Client: The target is the transcriptional coactivator p15 (PC4) C-terminal domain-containing protein from bacteria, possibly shown as a single domain.
Target sequence: MAEFTFNIEEHLLTLSENDKGWTKELNRVSFNGAEAKWDIRTWSPDHTKMGKGITLTNEEFKTILDAFRK
Starting nanobody, numbered sequentially along the chain: DVQLVESGGGLVQPGGSLRLSCAASESISSIYTLAWYRQGPGEQRELVAVIILEDYEIYADSVKGRFTISRDNAKNMVYLLMSNLRPEDTAVYYCNRRSRGPWGQGTQVTVSS

Structure prediction before any mutation:
Amino acid sequence: MAEFTFNIEEHLLTLSENDKGWTKELNRVSFNGAEAKWDIRTWSPDHTKMGKGITLTNEEFKTILDAFRK
Amino acid sequence: DVQLVESGGGLVQPGGSLRLSCAASESISSIYTLAWYRQGPGEQRELVAVIILEDYEIYADSVKGRFTISRDNAKNMVYLLMSNLRPEDTAVYYCNRRSRGPWGQGTQVTVSS
């Protein structure tokens, strides 16, 4: 019936890469067709497998940006 | 998927100015990361400027103070205003929301005396 899906809609930063090619990235990711959220997560080299991560709302991400002054 | 088409490149003299345009095929009001990249001859593609959450602007050190990124959601446009151009700014410029592509054709900027 329902399958879990994800789509990396926007990519802002690659924060790190390990020696196996996994990256930690800041992206906007849509889960199950929902509106994309800011997402910090590790990814396999071909971006077909997700590691552990956390999502942020626009308001939470804006709070981070405002802390660094624009 | 949203198609982004770059235009406005050309041949300019050092110290000149140019405005690049990026036309979107759909509304960009829900796209929160829009960026310009460039790739010079024999070089890797590099980030030039990004506009985040409508109005947070981040620039590469090499272009700070000379380039300005902006967006116009009503017209579905992203712009790069380039001032005080240098030969080192010679490149194909690309607009994208993803740093890994896919890439459009880009628009060539050539700064030559």
The structures are computed, not measured, and so is each effect on binding, which is judged from how a structure prediction model rates the interface. The first candidate makes three changes to the starting design: I31L in CDR1, Y56H in CDR2 and R98Q in CDR3. How does it fare?

Consultant: The trio is predicted to weaken binding, so the starting design remains the reference. There, Ile31 packs against Glu10 on a target strand. Tyr56 hydrogen-bonds to Lys62 and Asp66 and lies against Lys62 and Leu65, all on a target helix. The side chain of Arg98 hydrogen-bonds to the backbone of Ile8 and Glu9. The model gives no dependable placement for the variant, so its new contacts can't be read. Losing Arg98's positive charge beside Glu9 may contribute, but the three changes can't be separated.

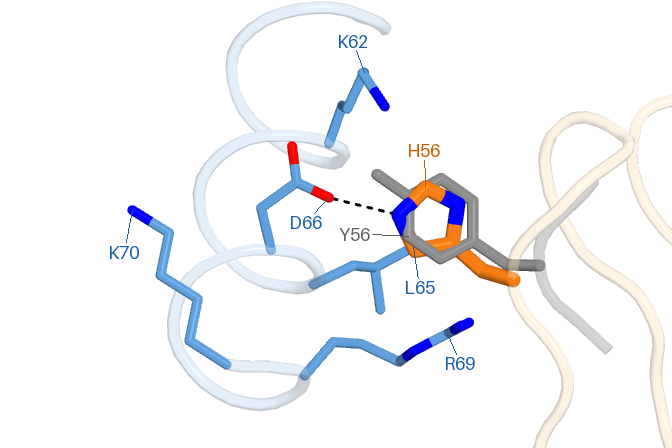
Y56H near the target's Lys62, Leu65, Asp66, Arg69 and Lys70, with the old side chain in gray, the new one in orange and target residues in blue. Throughout, dashed lines are the polar contacts of just the one model drawn; the description keeps to bonds found in a majority of the models.

Client: Next is T33H, a single change in CDR1 that replaces a small polar residue with a larger aromatic one.

Consultant: T33H is computed to be unfavorable, and Thr33 stays in the reference. Thr33 hydrogen-bonds to Glu10 through both its backbone and its side chain, and it packs on Glu10 and Leu12. The model doesn't place His33 reliably. Histidine can also hydrogen-bond, so its greater size may be what causes trouble in this setting, though no contacts are available to confirm that.

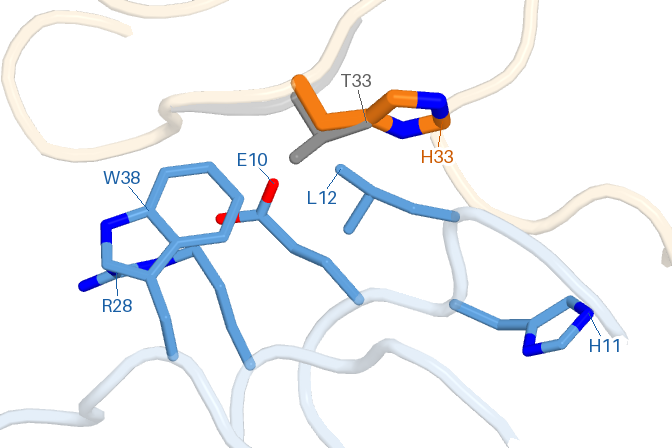
T33H near the target's Glu10, His11, Leu12, Arg28 and Trp38.

Client: One position earlier in CDR1, Y32I exchanges an aromatic ring for a branched aliphatic side chain. What does that do?

Consultant: The predicted effect is strongly negative, and Tyr32 is kept. Its backbone hydrogen-bonds to Glu10, while its ring packs on Arg28 and Trp38, both on target strands. The variant has no trustworthy pose. A likely reason is the loss of the aromatic ring, which suits a neighborhood made of a tryptophan and a positively charged arginine.

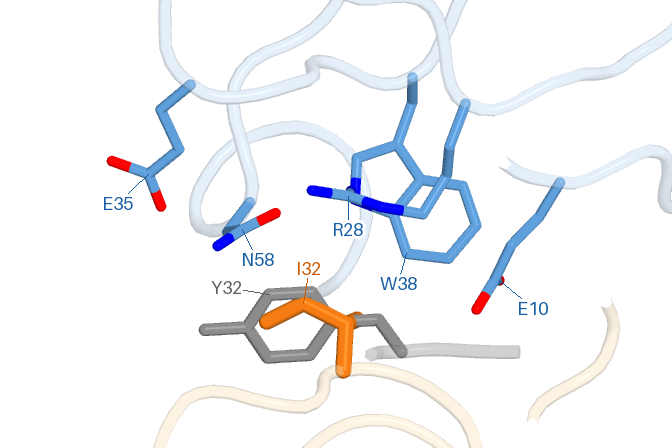
Y32I near the target's Glu10, Arg28, Glu35, Trp38 and Asn58.

Client: R98L puts a greasy side chain in CDR3 where a charged one was. What is the outcome?

Consultant: R98L is predicted to destabilize the complex, so Arg98 stays. The arginine side chain hydrogen-bonds to the backbone of Ile8 and Glu9 and packs on Glu9. Leucine can make no such hydrogen bonds and carries no charge to answer the acidic Glu9, which probably accounts for the result. The variant's own contacts aren't resolved.

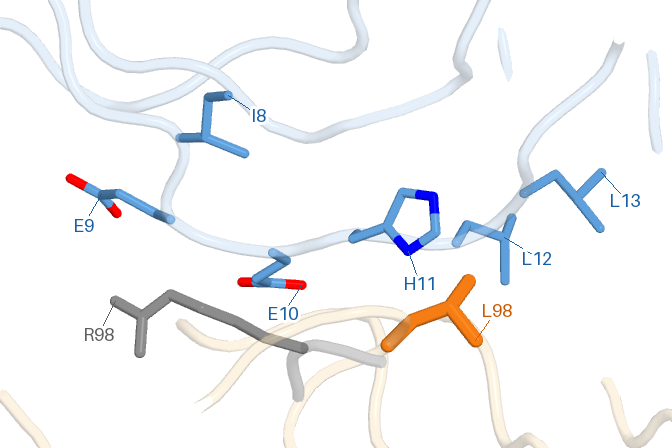
R98L, laid onto the earlier design's pose, near the target's Ile8, Glu9, Glu10, His11, Leu12 and Leu13.

Client: Now R100N, also in CDR3, which swaps a long positive side chain for a short neutral one.

Consultant: R100N is predicted to strengthen binding, and Asn100 enters the reference. Arg100 forms a salt bridge with Glu25, hydrogen-bonds to His11 and His47, and packs on both histidines. Asn100 keeps only the packing on His11. Nearby, Ser99 gains a backbone-to-backbone hydrogen bond with His11, Arg98 now packs on Glu10, and Thr33 shifts its packing from Glu10 to Trp38. The direct contacts don't explain a gain; perhaps a small, uncharged residue simply suits this spot better.

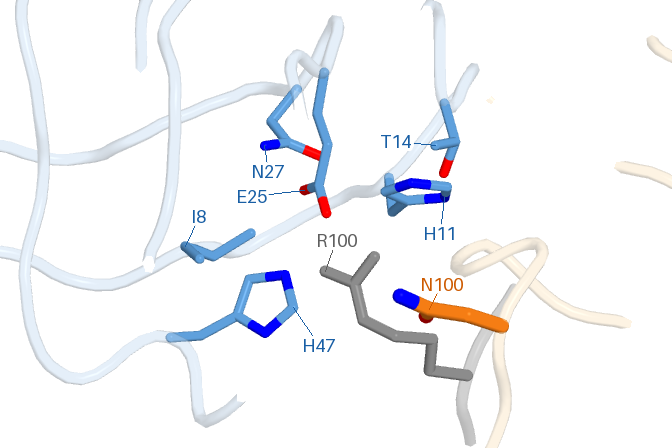
R100N near the target's Ile8, His11, Thr14, Glu25, Asn27 and His47.

Client: With Asn100 in the reference, what happens with Y32H, which trades one aromatic ring for a smaller, more polar one?

Consultant: Y32H is predicted to leave binding about unchanged, and the reference keeps Tyr32. His32 reproduces every listed contact of the tyrosine: the backbone hydrogen bond to Glu10 and the packing on Arg28 and Trp38. Elsewhere, Ser99 gains a hydrogen bond to the backbone of Leu12, while Tyr56 loses its hydrogen bond to Lys62. Keeping an aromatic ring at this position is the likely reason so little changes.

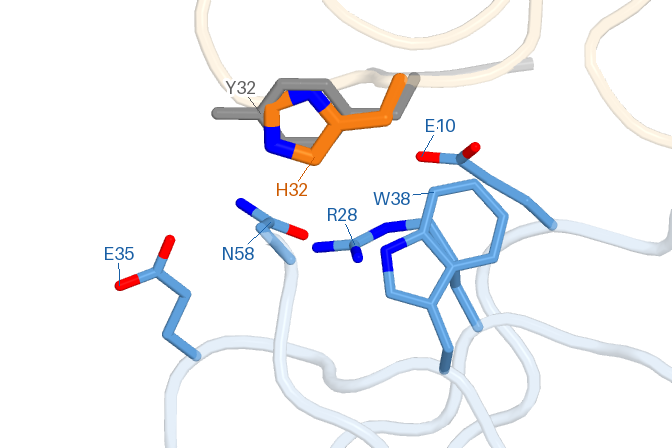
Y32H near the target's Glu10, Arg28, Glu35, Trp38 and Asn58.

Client: R97H replaces the other CDR3 arginine with histidine. How does the candidate compare?

Consultant: It is predicted to diminish binding sharply, so Arg97 remains. The arginine side chain hydrogen-bonds to the backbone of Glu9 and packs on Glu9 and Glu10, and the residue's backbone pairs with that of His11. No reliable pose emerges for His97. One plausible reason is that histidine is shorter and less reliably charged than arginine, beside two acidic residues.

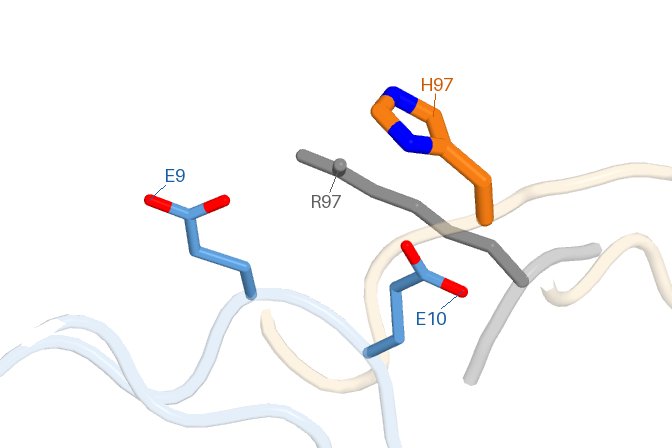
R97H near the target's Glu9 and Glu10.

Client: The next candidate combines T33S in CDR1 with R97K and N100R in CDR3, the last restoring the original arginine. What is predicted?

Consultant: The combination is computed to be unfavorable, and none of it is carried forward. Ser33 keeps both hydrogen bonds to Glu10 and the packing on Leu12 but loses Trp38. Lys97 still packs on Glu10 and keeps the backbone pairing with His11, yet gives up the hydrogen bond to the backbone of Glu9. Arg100 regains its salt bridge with Glu25 and its contacts with His47. Those regained contacts don't rescue the candidate, and the blame can't be divided among the three changes.

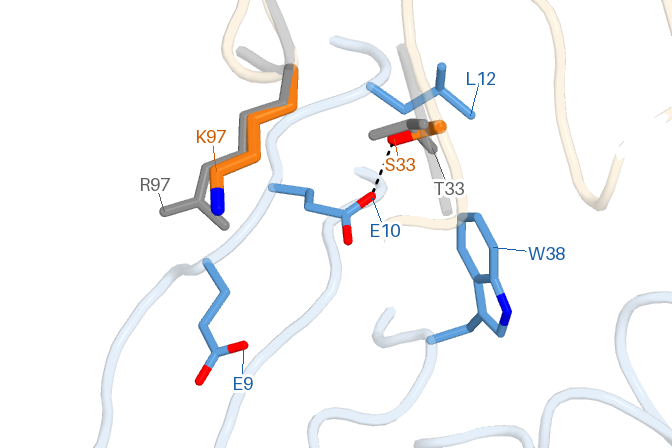
T33S and R97K near the target's Glu9, Glu10, Leu12 and Trp38.

Client: R98H places a histidine where leucine was tried earlier. Does the prediction move?

Consultant: It does: R98H is predicted to weaken binding, and Arg98 stays. The arginine hydrogen-bonds to the backbone of both Ile8 and Glu9 and packs on Glu9, Glu10 and His11. His98 retains only the hydrogen bond to the backbone of Glu9 and the packing on Glu10. The shorter side chain probably covers less of this strand.

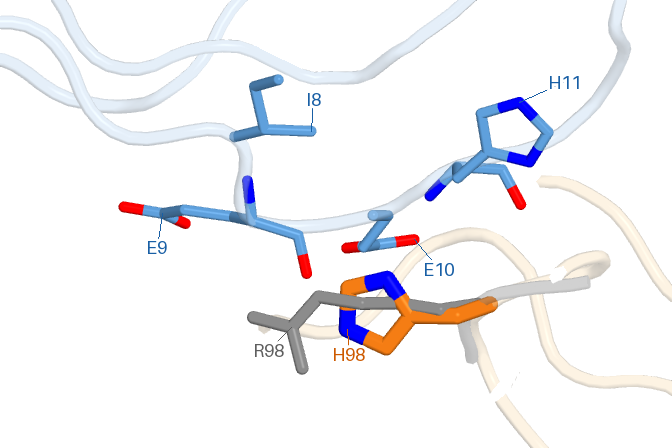
R98H near the target's Ile8, Glu9, Glu10 and His11.

Client: In CDR2, D55E lengthens an acidic side chain without altering its charge. What follows?

Consultant: D55E is predicted to boost binding, and Glu55 joins Asn100 in the reference. Asp55 has only marginal contact with Arg69, in a loop of the target. Glu55 forms salt bridges with both Arg69 and Lys62, although Tyr56 loses its hydrogen bond to Lys62. The added length likely lets the negative charge meet two positive partners.

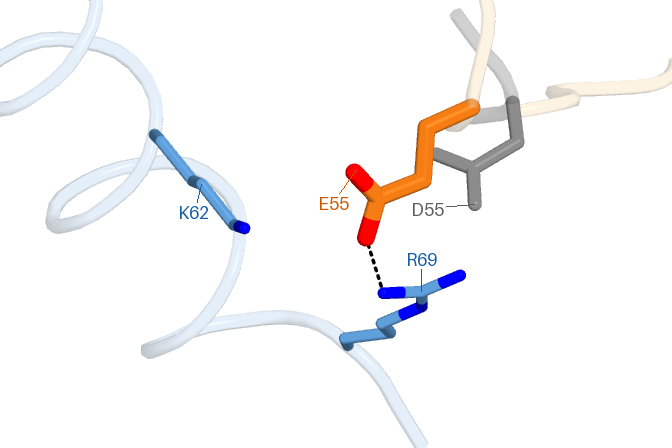
D55E near the target's Lys62 and Arg69.

Client: R98H again, this time with Glu55 in the reference. Is the answer the same?

Consultant: No. Here the candidate is predicted to bind about as well as the reference, which nevertheless keeps Arg98. His98 still hydrogen-bonds to the backbone of Glu9, losing only the link to Ile8, and it packs on Glu9, Glu10 and His11 just as the arginine does. That fuller set of retained contacts fits the milder result, since histidine is also polar and can carry positive charge.

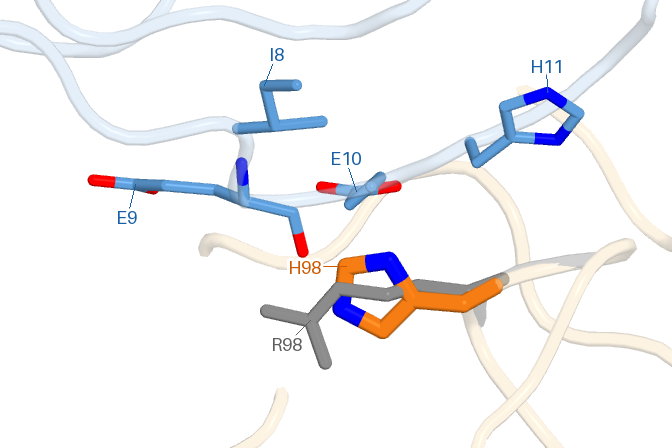
R98H, with Glu55 present, near the target's Ile8, Glu9, Glu10 and His11.

Client: And Y32H, repeated against this same reference?

Consultant: This time Y32H is computed to be unfavorable, so Tyr32 stays. The listed contacts are identical for the two residues: a backbone hydrogen bond to Glu10 and packing on Arg28 and Trp38. They offer no explanation for the drop. Only Glu55 distinguishes this reference from the one where the same change made little difference.

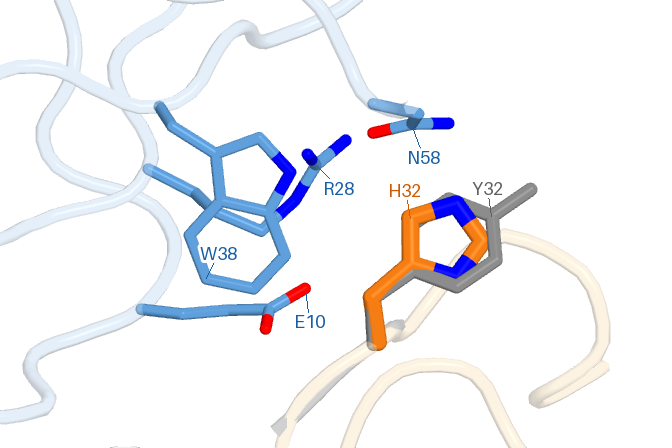
Y32H, with Glu55 present, near the target's Glu10, Arg28, Trp38 and Asn58.

Client: R97H also comes up again with Glu55 in place. How does it do?

Consultant: The predicted effect is close to neutral, and the reference retains Arg97. His97 now has a readable pose: its side chain hydrogen-bonds to the backbone of Glu9 and packs on Glu10, and its backbone still pairs with His11. It loses the packing on Glu9, and neighboring Arg98 loses its packing on Glu10. Most of the arginine's role survives, which fits the small effect, but the contacts don't show why the earlier attempt did so much worse.

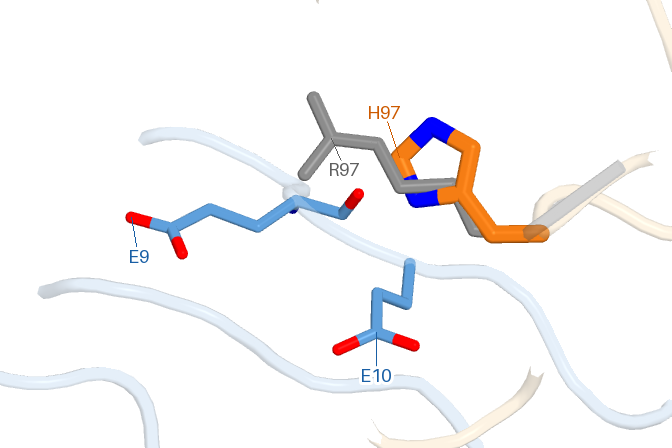
R97H, with Glu55 present, near the target's Glu9 and Glu10.

Client: Another triple: S30M in CDR1, L53Y in CDR2 and N100D in CDR3. What does the prediction say?

Consultant: The three together are predicted to destabilize the complex severely, and all are dropped. Residue 30 makes only marginal contact either way. Leu53 packs on Trp38, Asn58 and Lys62; Tyr53 keeps these, adds Leu65, and hydrogen-bonds to Trp38 and Asn58. Asp100, however, loses Asn100's hold on His11. Elsewhere, Tyr32 comes off Trp38, Tyr56 comes off Lys62, and Arg98 loses its hydrogen bond to the backbone of Glu9. These losses may outweigh what Tyr53 adds, but no single change can be blamed.

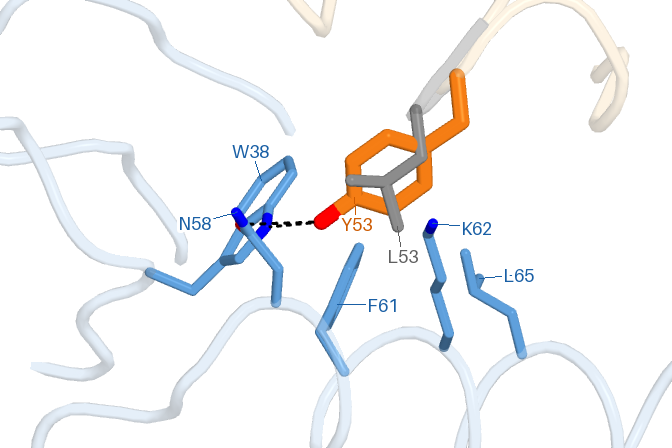
L53Y, from the triple change, near the target's Trp38, Asn58, Phe61, Lys62 and Leu65.

Client: R98A trims the CDR3 arginine to almost nothing. With what effect?

Consultant: R98A is predicted to diminish binding greatly, and Arg98 is retained. In the reference it hydrogen-bonds to the backbone of Ile8 and Glu9 and packs on Glu9, Glu10 and His11. Alanine's side chain can neither hydrogen-bond nor carry charge, a likely cause of the loss. The model offers no firm pose for the variant.

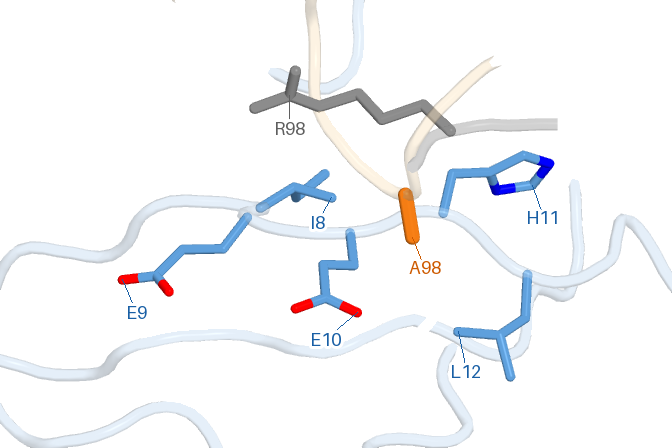
R98A near the target's Ile8, Glu9, Glu10, His11 and Leu12.

Client: N100Y brings a large aromatic residue to the end of CDR3. Better or worse?

Consultant: Worse: the predicted effect is negative, and Asn100 holds its place. Tyr100 packs on His11, as asparagine does, and adds His47. Meanwhile Ser99 loses its backbone-to-backbone hydrogen bond with His11. The bulk of tyrosine may disturb the pairing next door, at a cost the extra packing doesn't repay.

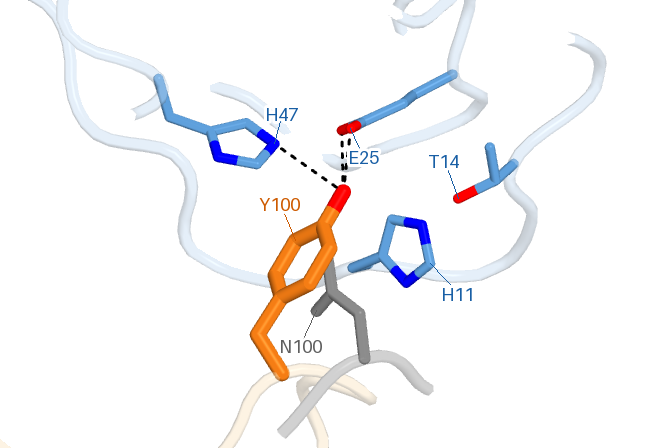
N100Y near the target's His11, Thr14, Glu25 and His47.

Client: Back in CDR1, Y32A removes the ring altogether. What is the result?

Consultant: Y32A is predicted to weaken binding by a wide margin, so Tyr32 remains. The tyrosine ring packs on Arg28 and Trp38, and the residue's backbone hydrogen-bonds to Glu10. Alanine has no ring to cover the tryptophan and arginine, which probably explains the loss, although the variant's pose is too uncertain to inspect.

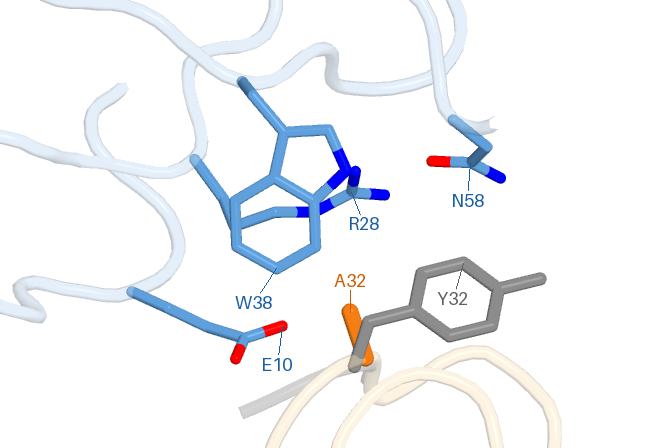
Y32A near the target's Glu10, Arg28, Trp38 and Asn58.

Client: Next, Y32H and T33H in CDR1 are joined by L53M in CDR2. How does this combination compare?

Consultant: It is predicted to stabilize the complex, and all three changes enter the reference alongside Glu55 and Asn100. His32 keeps the tyrosine's contacts and adds a hydrogen bond to Asn58. His33 keeps both hydrogen bonds to Glu10, adds one to the backbone of His11, and packs on Glu10 and Leu12, though no longer on Trp38. Met53 holds Trp38, Asn58 and Lys62 and adds Phe61. Against this, Ile52 loses Leu12 and Arg98 loses Glu10. The new contacts plausibly support the gain, but it belongs to the group: neither histidine change helped when tried alone, and L53M has no solo test.

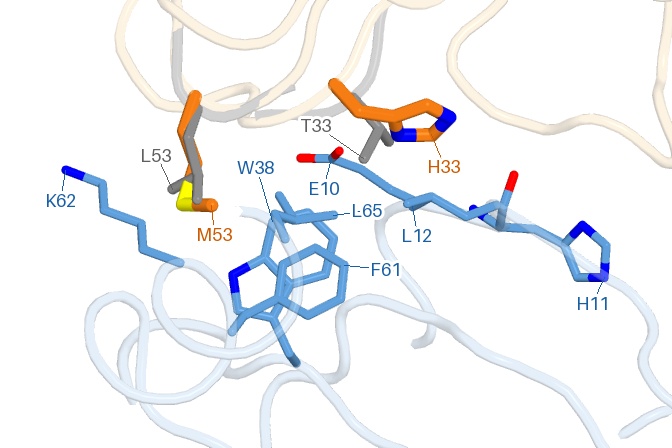
L53M and T33H near the target's Glu10, His11, Leu12, Trp38, Phe61, Lys62 and Leu65.

Client: With those in place, N100R returns the original arginine to CDR3. What changes?

Consultant: N100R is computed to be unfavorable, and Asn100 stays. Arg100 recovers the salt bridge with Glu25, hydrogen-bonds to His11, and packs on His11 and His47, whereas asparagine only packs on His11. Arg98 loses its packing on His11. Once more the richer contact list goes with the poorer prediction, so the contacts don't account for it; a small neutral residue may still be the better fit.

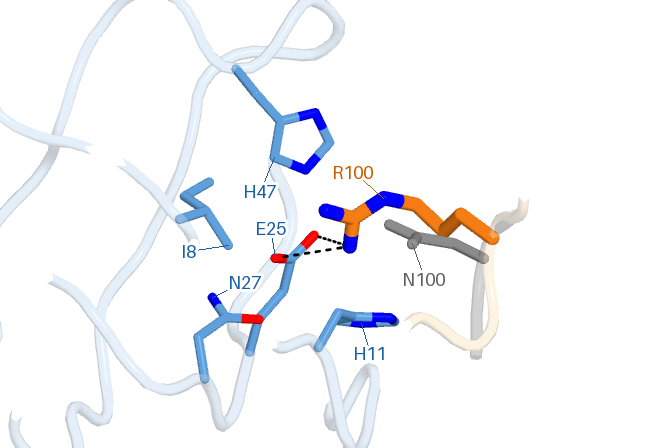
N100R near the target's Ile8, His11, Glu25, Asn27 and His47.

Client: Which design stands at the end?

Consultant: The reference carrying Y32H, T33H, L53M, D55E and R100N. It is predicted to bind far better than the starting design, with moderate confidence in the modelled interface. Whether it really binds is unknown.
Final sequence: DVQLVESGGGLVQPGGSLRLSCAASESISSIHHLAWYRQGPGEQRELVAVIIMEEYEIYADSVKGRFTISRDNAKNMVYLLMSNLRPEDTAVYYCNRRSNGPWGQGTQVTVSS

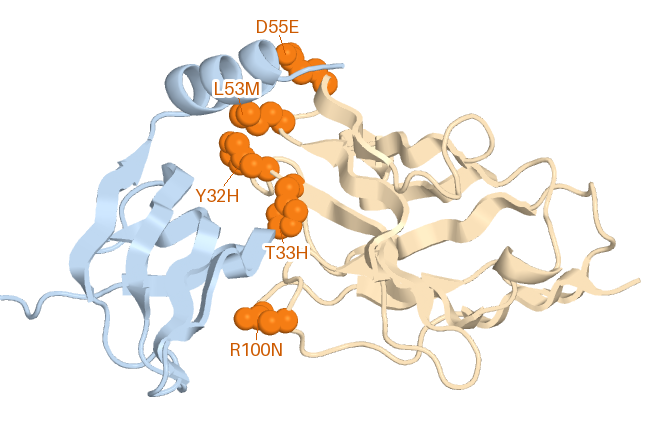
The whole final complex, with the target in pale blue, the nanobody in pale orange and the side chains that differ from the start as orange spheres.

Client: What, then, does this target want from a binder?

Consultant: On the strand running from Ile8 to Leu12, the predictions favor polar, positively charged side chains from CDR3. At 98, arginine is the safest choice: leucine and alanine are both unfavorable, and histidine ranges from unfavorable to neutral. Arginine is also the safer choice at 97, where histidine ranges from very unfavorable to neutral and lysine has been tried only in a group. At 100, the predictions favor small, neutral asparagine over arginine or tyrosine, despite the larger residues' extra contacts. Aspartate there appears only within a poor triple, so its own effect is open.

Client: And from CDR1 and CDR2?

Consultant: Position 32 needs an aromatic ring against Arg28 and Trp38; isoleucine and alanine are strongly disfavored, and histidine depends on its surroundings. Position 33 wants a residue that hydrogen-bonds to Glu10, with histidine favored only in the final combination. At 53, a flexible hydrophobic side chain suits Trp38 and Phe61, though methionine's own share of the gain is unknown. At 55, glutamate is favored over aspartate, near Lys62 and Arg69. The final model no longer shows its salt bridges, however, and puts it close to the like-charged Asp66, so that explanation is tentative. Tyr56 is worth keeping for its contacts with the helix, but its replacement was never tested alone. Above all, the predictions caution against counting contacts as proof of a better design, or assuming that a change will behave the same way in a new background.